The target was a GIY-YIG nuclease family protein from Nevskiaceae, possibly a single domain of it.

Target sequence: MPDSPAPAPWYVYMLECTGDLLYTGVTPDVAQRFEKHRSGRGAAFTRINPPLRVLAALACENRSAALKAEAALKKRRRPAKLAWVRENPWPT

Starting minibinder: GEEERFRLLAALVRKMIRLLRELGDDRAEQAMAIADEIAERVLPKGVEVDLESLARRMEEGLRERLGEEVARRFRETVAEELAQ

Structure prediction before any mutation:
């Protein structure tokens, strides 16, 4: 039987920002969201500390899964965040 | 205006990040939640928001999220720079 079309994925992603800061967020469209951050319209975090590039992104089943992954990632200490970045490069 | 109020917030945020780096505290991204909250909930309402009131709000946010010692050091850092 043919599989149903998969719903559009949500991504958890991480940006490198000025000041050596790492920004974590979720989005259905990483490129579009990055441009929003670059224009200063994404969040105070990235308006104060402009984004330099997308370091990593991981496709999740849905928004709920992406939000759970975001929360978990935000709790990680910096070495574990960087390990996650190495495991999930973007673009792949 | 709103642009100037945001500029004041950004300056305080940079002081906060610098302090955390000097202390060897790796929670700068976590502390940025304070700035997000101020930008979202305070700056749109704050025709009377100035540097001192923003600094007090950031100090309190630091106390709540990162503890008394970081908050105290932030207050001292801001006080020293204002005296310059």
């Amino acid at each position: 039987m043919p599989d149903s079309p998969a719903p559009a994925p949500w991504y958890v992603y991480m940006l490198e920002c000025t000041g050596d800061l790492l920004y974590t967020g979720v989005t259905p469209d990483v490129a579009q969201r990055f441009e929003k951050h670059r224009s200063g319209r994404g969040a105070a975090f990235t308006r104060i500390n402009p984004p330099l590039r997308v370091l990593a992104a991981l496709a999740c089943e849905n928004r709920s899964a992406a939000l759970k992954a975001e929360a978990a990632l935000k709790k990680r200490r910096r070495p574990a965040k960087l390990a996650w970045v190495r495991e999930n490069p973007w673009p792949t | 205006g709103e642009e100037e109020r945001f500029r004041l917030l950004a300056a305080l945020v940079r002081k906060m990040i610098r302090l955390l780096r000097e202390l060897g505290d790796d929670r700068a991204e976590q502390a940025m939640a304070i700035a997000d909250e101020i930008a979202e909930r305070v700056l749109p309402k704050g025709v009377e928001v100035d540097l001192e009131s923003l600094a007090r709000r950031m100090e309190e946010g630091l106390r709540e999220r990162l503890g008394e010692e970081v908050a105290r050091r932030f207050r001292e850092t801001v006080a020293e720079e204002l005296a310059q």

All structures and changes in binding described here were predicted by a computational model that rated the interfaces; none was measured.

## Mutant 1

The binder received Phe6 to Leu and Glu29 to Leu. Phe6, in helix 1, had rested against the target's Ala44, Arg47 and Ile48. Glu29, in helix 2, had touched the target's Leu21, Leu22 and Phe45, hydrogen-bonded to the Leu22 backbone and formed a salt bridge with Arg78.

The mutant ranked far lower than the starting design, which remained the incumbent. It could not be placed reliably on the target. Losing an aromatic surface, a charge pair or both could have been responsible.

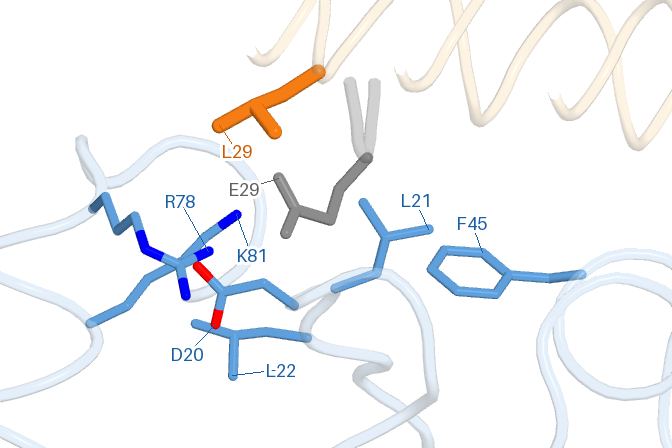
Glu29 to Leu, overlaid on the earlier pose near the target's Leu21, Leu22, Phe45 and Arg78, with the old side chain gray, the new one orange and target residues blue. In every panel, a dashed line is a polar contact in that particular model; a bond that most other predictions lack is treated as absent in the text.

## Mutant 2

Ala28 to Ile, in helix 2, was paired with Phe74 to Tyr, in helix 4. Ala28 had only grazed the target's Leu21, and Phe74 had made no lasting contact.

The modelled interface improved, and this mutant became the incumbent. Ile28 packed against Leu21, while Tyr74 stayed off the interface. The binder's Glu29 shifted toward the target's Tyr23 and Thr24, and its Asp26 gained a hydrogen bond to the target's Arg78 backbone. Fuller hydrophobic packing plausibly helped, though neither substitution was tested alone.

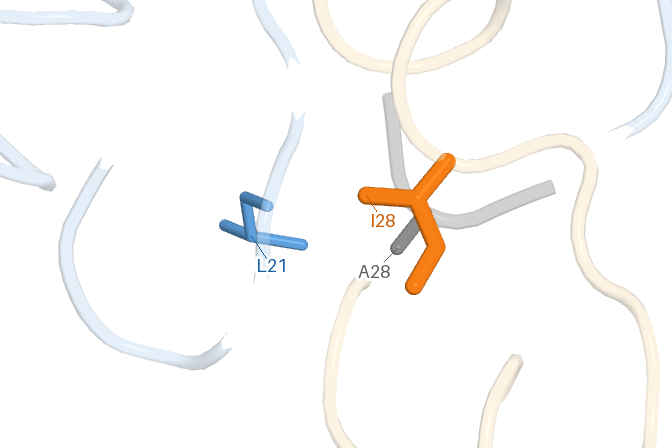
Ala28 to Ile beside the target's Leu21.

## Mutant 3

This mutant combined Glu29 to Asp with Ser53 to Glu. Glu29 had lain against the target's Tyr23, Thr24, Phe45 and Lys74, hydrogen-bonding to Thr24 and pairing with Lys81. Ser53, in helix 3, had no regular target contact.

The pair was predicted to diminish binding and was dropped. Asp29 kept only Lys74 and Lys81, and Glu53 touched nothing consistently. The shorter acid may have lacked reach in this pose, although Glu53 could also have contributed.

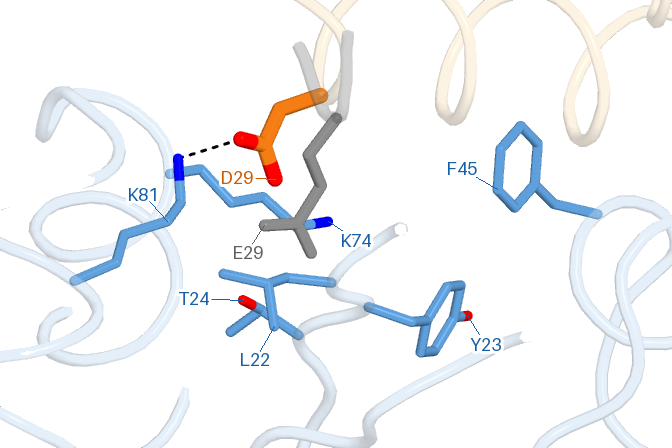
Glu29 to Asp near the target's Tyr23, Thr24, Phe45, Lys74 and Lys81.

## Mutant 4

Met32 to Pro changed a helix 2 residue that had leaned on the target's Phe45.

It outperformed the incumbent in silico and replaced it. Pro32 met both Tyr23 and Phe45 of the target, while the binder's Glu29 gained packing against the target's Arg78. Proline often disrupts helices, but here its rigid ring may have suited the two aromatic side chains.

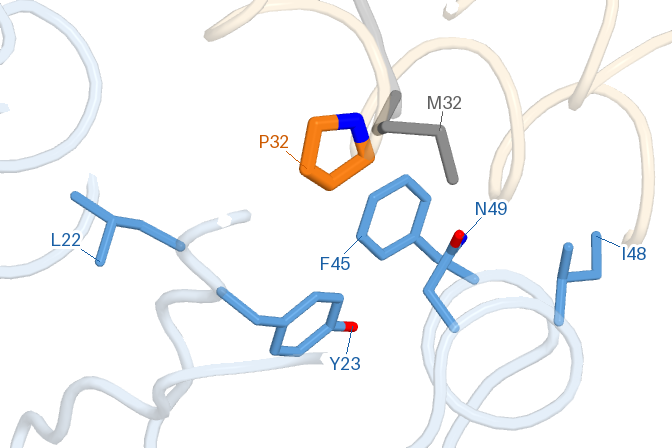
Met32 to Pro beside the target's Tyr23 and Phe45.

## Mutant 5

Glu29 to Asp returned, alongside Ala33 to Asp. Glu29 had packed against the target's Arg78 and paired with both Arg78 and Lys81. Ala33 had no stable contact.

The ranking hardly moved, so the incumbent stayed. Asp29 retained both salt bridges but lost the packing, and Asp33 paired with the target's Lys74. A loss and a gain may have cancelled.

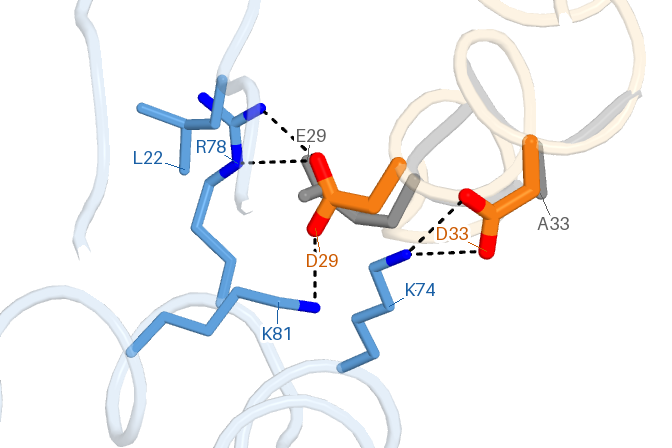
Glu29 to Asp and Ala33 to Asp near the target's Lys74, Arg78 and Lys81.

## Mutant 6

The substitutions were Arg14 to Met and Asp36 to Val. Arg14, in helix 1, had touched the target's Ile48. Asp36, in helix 2, had hydrogen-bonded to the target's Tyr23 and to the backbone of Ala44 and Phe45.

Predicted binding was much worse, and the mutant was discarded. No dependable pose emerged. Valine's side chain cannot accept hydrogen bonds, making the loss of Asp36 a likely cause.

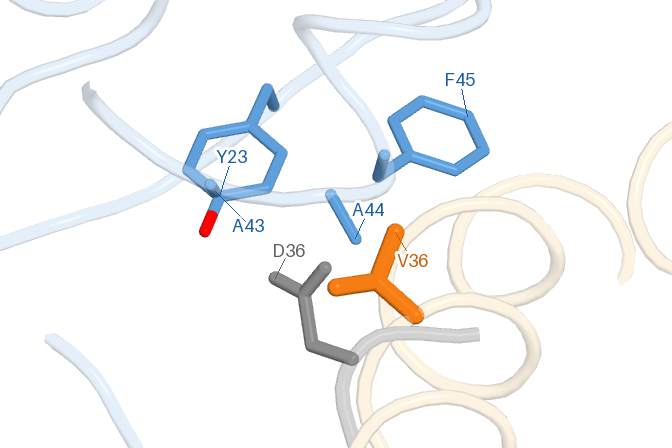
Asp36 to Val, overlaid on the earlier pose near the target's Tyr23, Ala44 and Phe45.

## Mutant 7

Gln30 to Glu and Ala31 to Arg altered neighbors in helix 2 that had brushed the target's Lys74 and Phe45, respectively.

This mutant underperformed badly in silico and was not kept. Its placement was too uncertain to assign contacts. A bulky cation may have fitted poorly near the target's basic residues, but the two effects were not separated.

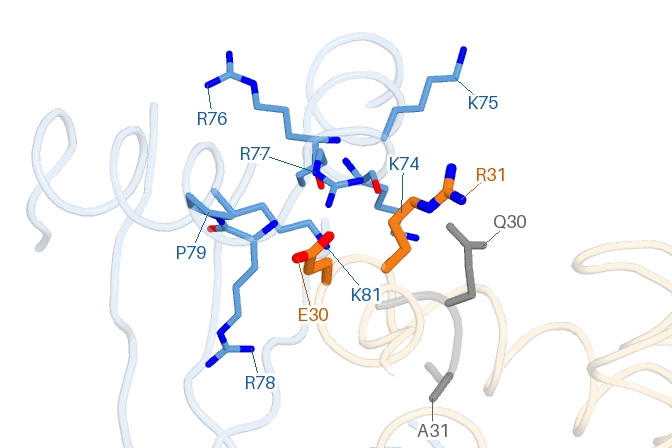
Gln30 to Glu and Ala31 to Arg, overlaid on the earlier pose near the target's Lys74, Arg77, Arg78 and Lys81.

## Mutant 8

Lys15 to Leu, in helix 1, accompanied Ala33 to Asp. Neither original residue had consistently touched the target.

Together they were predicted to boost binding, giving a new incumbent. Asp33 packed against the target's Lys74 and formed a salt bridge with it, while Leu15 made no steady contact. The charge pair was the visible gain, though Leu15 might have helped through the binder's fold.

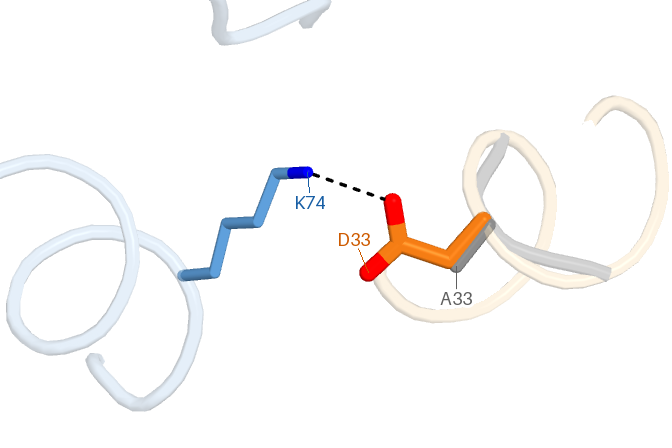
Ala33 to Asp beside the target's Lys74.

## Mutant 9

Arg14 to Met was tried alone, at a position that had packed against the target's Ile48.

Predicted binding was essentially unchanged, and the incumbent stood. Met14 kept the contact, suggesting that the charge was dispensable. This pointed to Asp36 to Val as the damaging substitution in mutant 6.

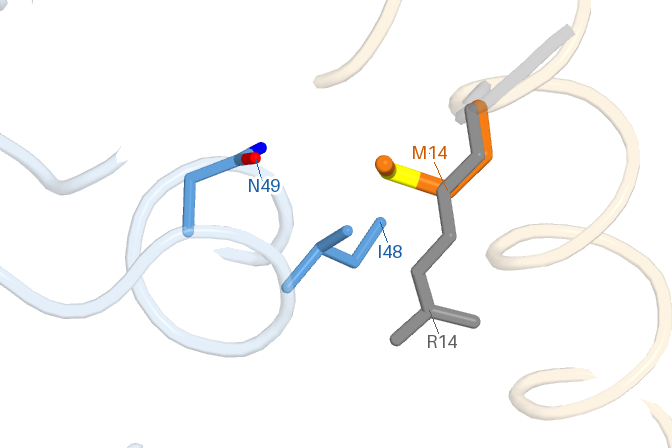
Arg14 to Met near the target's Ile48 and Asn49.

## Mutant 10

Val13 to Ala shortened another helix 1 side chain that had rested on the target's Ile48.

The mutant ranked about level with the incumbent and was not adopted. Ala13 barely reached Ile48, which the binder's Phe6, Ala10 and Arg14 probably covered well enough.

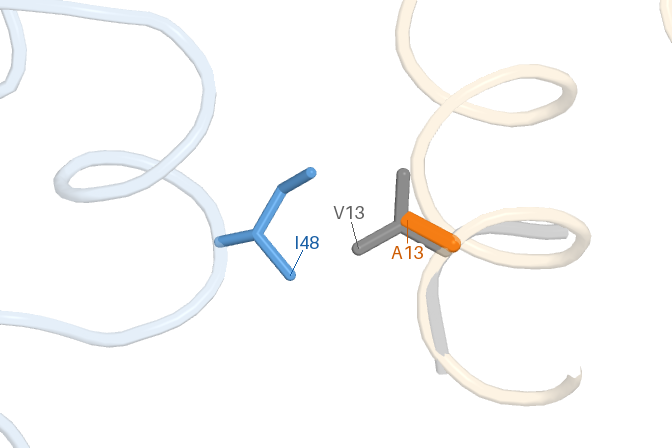
Val13 to Ala beside the target's Ile48.

## Mutant 11

Pro32 to Phe replaced the ring that had sat against the target's Tyr23 and Phe45.

The modelled interface deteriorated sharply, so proline stayed. Phe32 touched only Phe45, and the binder's Glu29 lost its packing and salt bridge with the target's Arg78. The substitution may have changed how helix 2 was seated.

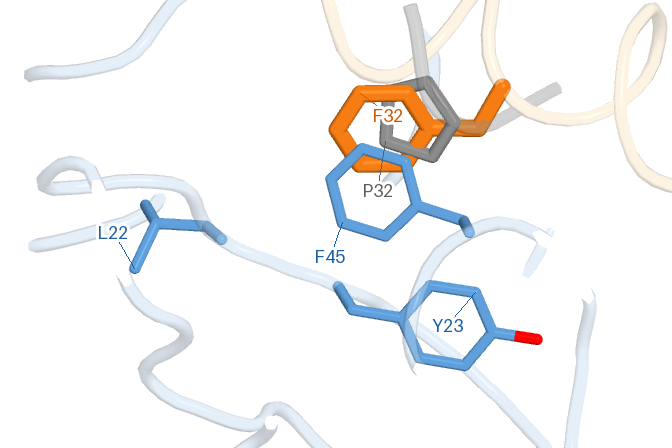
Pro32 to Phe near the target's Leu22, Tyr23 and Phe45.

## Mutant 12

Arg21 to Lys changed a helix 1 residue that had hydrogen-bonded to the backbone of the target's Gly19.

In silico the two designs performed alike, and arginine was retained. Lys21 made the same bond, so either long donor appeared adequate.

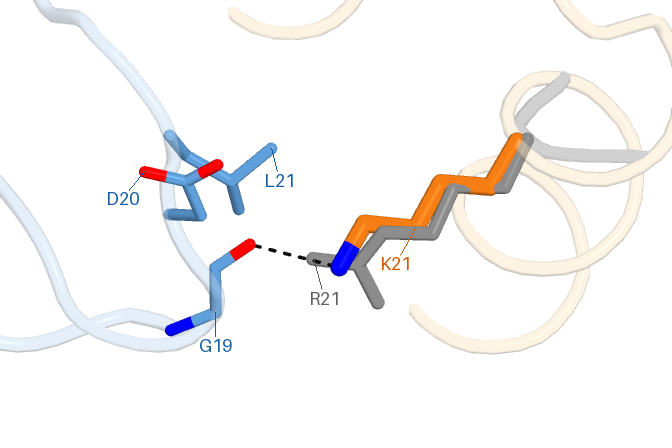
Arg21 to Lys near the target's Gly19, Asp20 and Leu21.

## Mutant 13

Arg14 to Tyr put an aromatic ring where arginine had touched the target's Ile48.

The ranking held steady, and the incumbent remained. Tyr14 made no persistent contact, implying that this position contributed little.

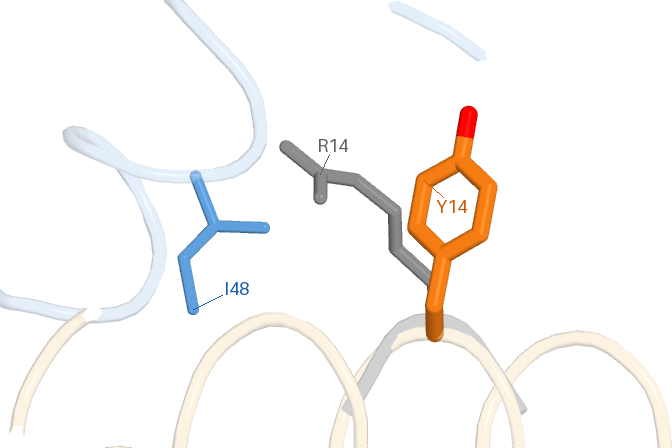
Arg14 to Tyr near the target's Ile48.

## Mutant 14

Arg14 to Tyr was combined with Ala31 to Gly. Arg14 had packed against the target's Ile48, and Ala31 had skimmed its Phe45.

The combination was predicted to bind worse and was set aside. Tyr14 again lost contact, Gly31 still skimmed Phe45, and the binder's Asp26 lost its salt bridge to the target's Arg77. Since Tyr14 alone had been neutral, glycine was the probable cause, perhaps by loosening helix 2.

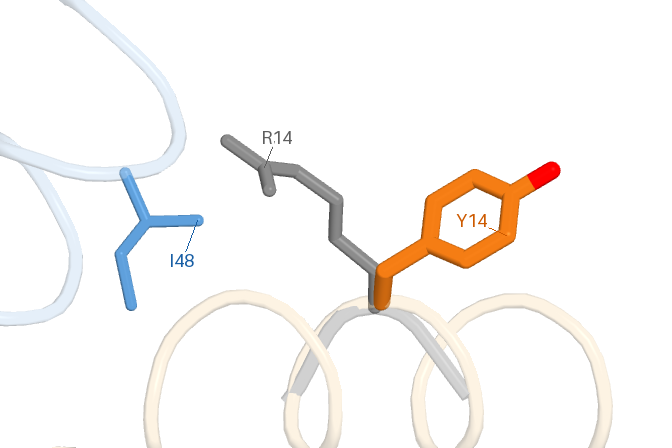
Arg14 to Tyr, one of this mutant's substitutions, near the target's Ile48.

## Mutant 15

Glu2 to Gln came with Ile28 to Val. Glu2, in helix 1, had formed a salt bridge with the target's Arg47, and Ile28 had packed against its Leu21.

The modelled interface rated much the same, leaving the incumbent in place. Gln2 lost the salt bridge and Val28 scarcely reached Leu21. Neither contact seemed essential, which cautioned against crediting mutant 2's gain to Ile28 packing alone.

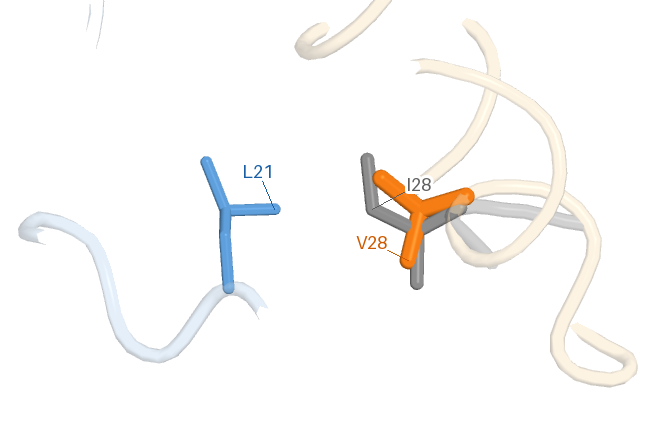
Ile28 to Val beside the target's Leu21.

## Mutant 16

Pro32 to Thr placed a small polar residue where proline had met the target's Tyr23 and Phe45.

It ranked far lower and was rejected. Thr32 still touched both rings, so those contacts did not explain the drop. However, the target's Arg78 lost its backbone hydrogen bond with the binder's Asp26 and its packing with Glu29. Proline's backbone constraint may therefore have mattered more than its size.

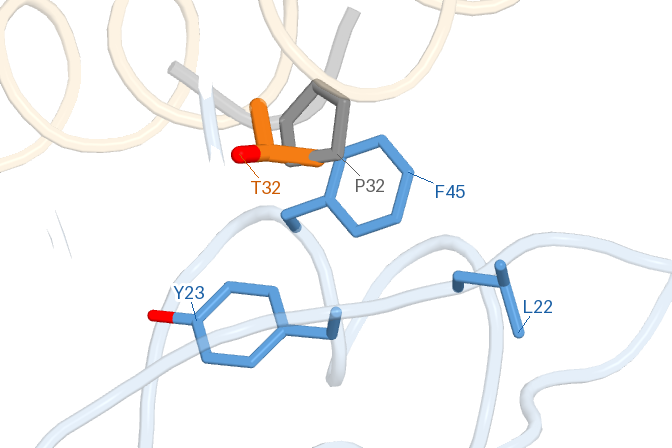
Pro32 to Thr near the target's Leu22, Tyr23 and Phe45.

## Mutant 17

Phe6 to Gln was paired with Asp26 to Pro. Phe6 had covered the target's Arg47 and Ile48. Asp26, in the loop before helix 2, had packed against the target's Arg77 and Arg78, pairing with the former and hydrogen-bonding to the latter's backbone.

Predicted binding fell steeply, and neither substitution was kept. Gln6 only grazed Arg47, Pro26 had no stable contact, and the binder's Glu2 lost its salt bridge. Two anchors seemed to have weakened at once, leaving their shares unclear.

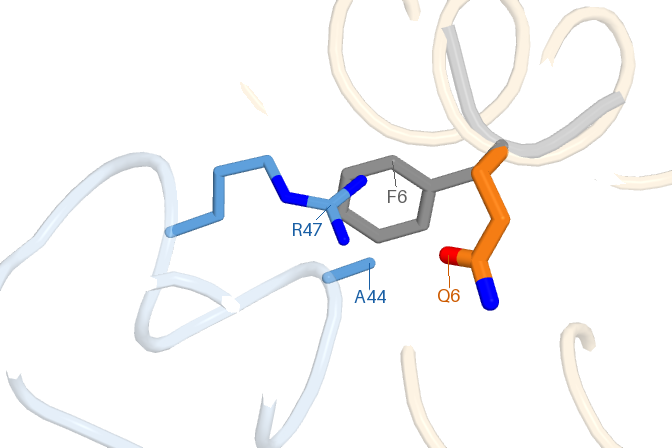
Phe6 to Gln near the target's Ala44 and Arg47, with the old binder overlaid on the new pose.

## Mutant 18

Pro32 to Arg introduced a long cation at the site facing the target's Tyr23 and Phe45.

The incumbent far outperformed this mutant in silico and was retained. Arg32 kept both aromatic contacts and reached the target's Thr24 backbone and Glu70, but crowded the like-charged Lys74. The binder's Asp26 and Glu29 again loosened their hold on the target's Arg78. Repulsion may have added to the cost of losing proline.

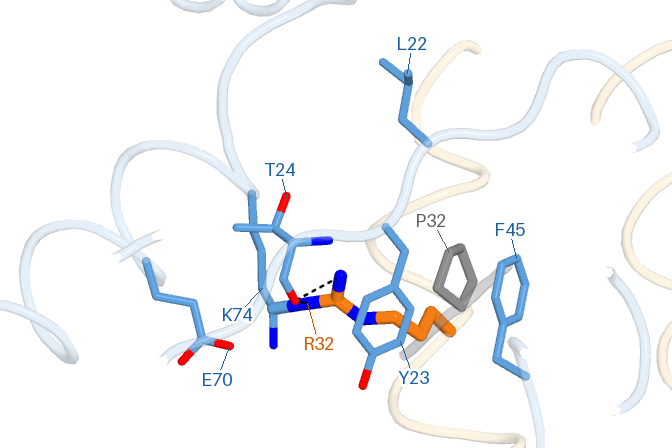
Pro32 to Arg near the target's Tyr23, Thr24, Phe45, Glu70 and Lys74.

## The final design

Mutant 8 was the best overall and ranked far higher than the start, with a confidently predicted interface. It carried Lys15 to Leu, Ala28 to Ile, Met32 to Pro, Ala33 to Asp and Phe74 to Tyr.

Final sequence: GEEERFRLLAALVRLMIRLLRELGDDRIEQAPDIADEIAERVLPKGVEVDLESLARRMEEGLRERLGEEVARRYRETVAEELAQ

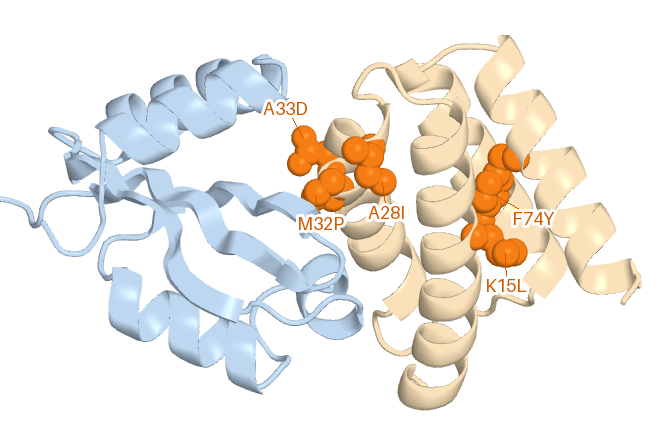
The final complex, with the target pale blue, the binder pale orange and the substituted side chains as orange spheres.

## What the target wanted

The predictions favored proline at binder position 32, against the target's Tyr23 and Phe45. It outranked methionine and far outranked phenylalanine, threonine and arginine, each of which came without Glu29's packing on the target's Arg78.

They also favored binder acids facing the target's basic patch: Asp25 and Asp26 at Arg77, Glu29 at Arg78 and Lys81, and Asp33 at Lys74. The binder's Asp36 supplied a hydrogen-bond acceptor for the target's Tyr23 and nearby backbone, and its Phe6 provided an aromatic cover for Arg47 and Ile48. Support for these positions came from modelled contacts and paired substitutions, so their individual weights remained uncertain.

Binder positions 2, 13, 14, 21 and 28 tolerated the alternatives tried on the final design. The predictions argued against replacing Pro32, putting glycine or possibly arginine at 31, shrinking Phe6, or trading the acids at 26, 29 and 36 for nonpolar residues.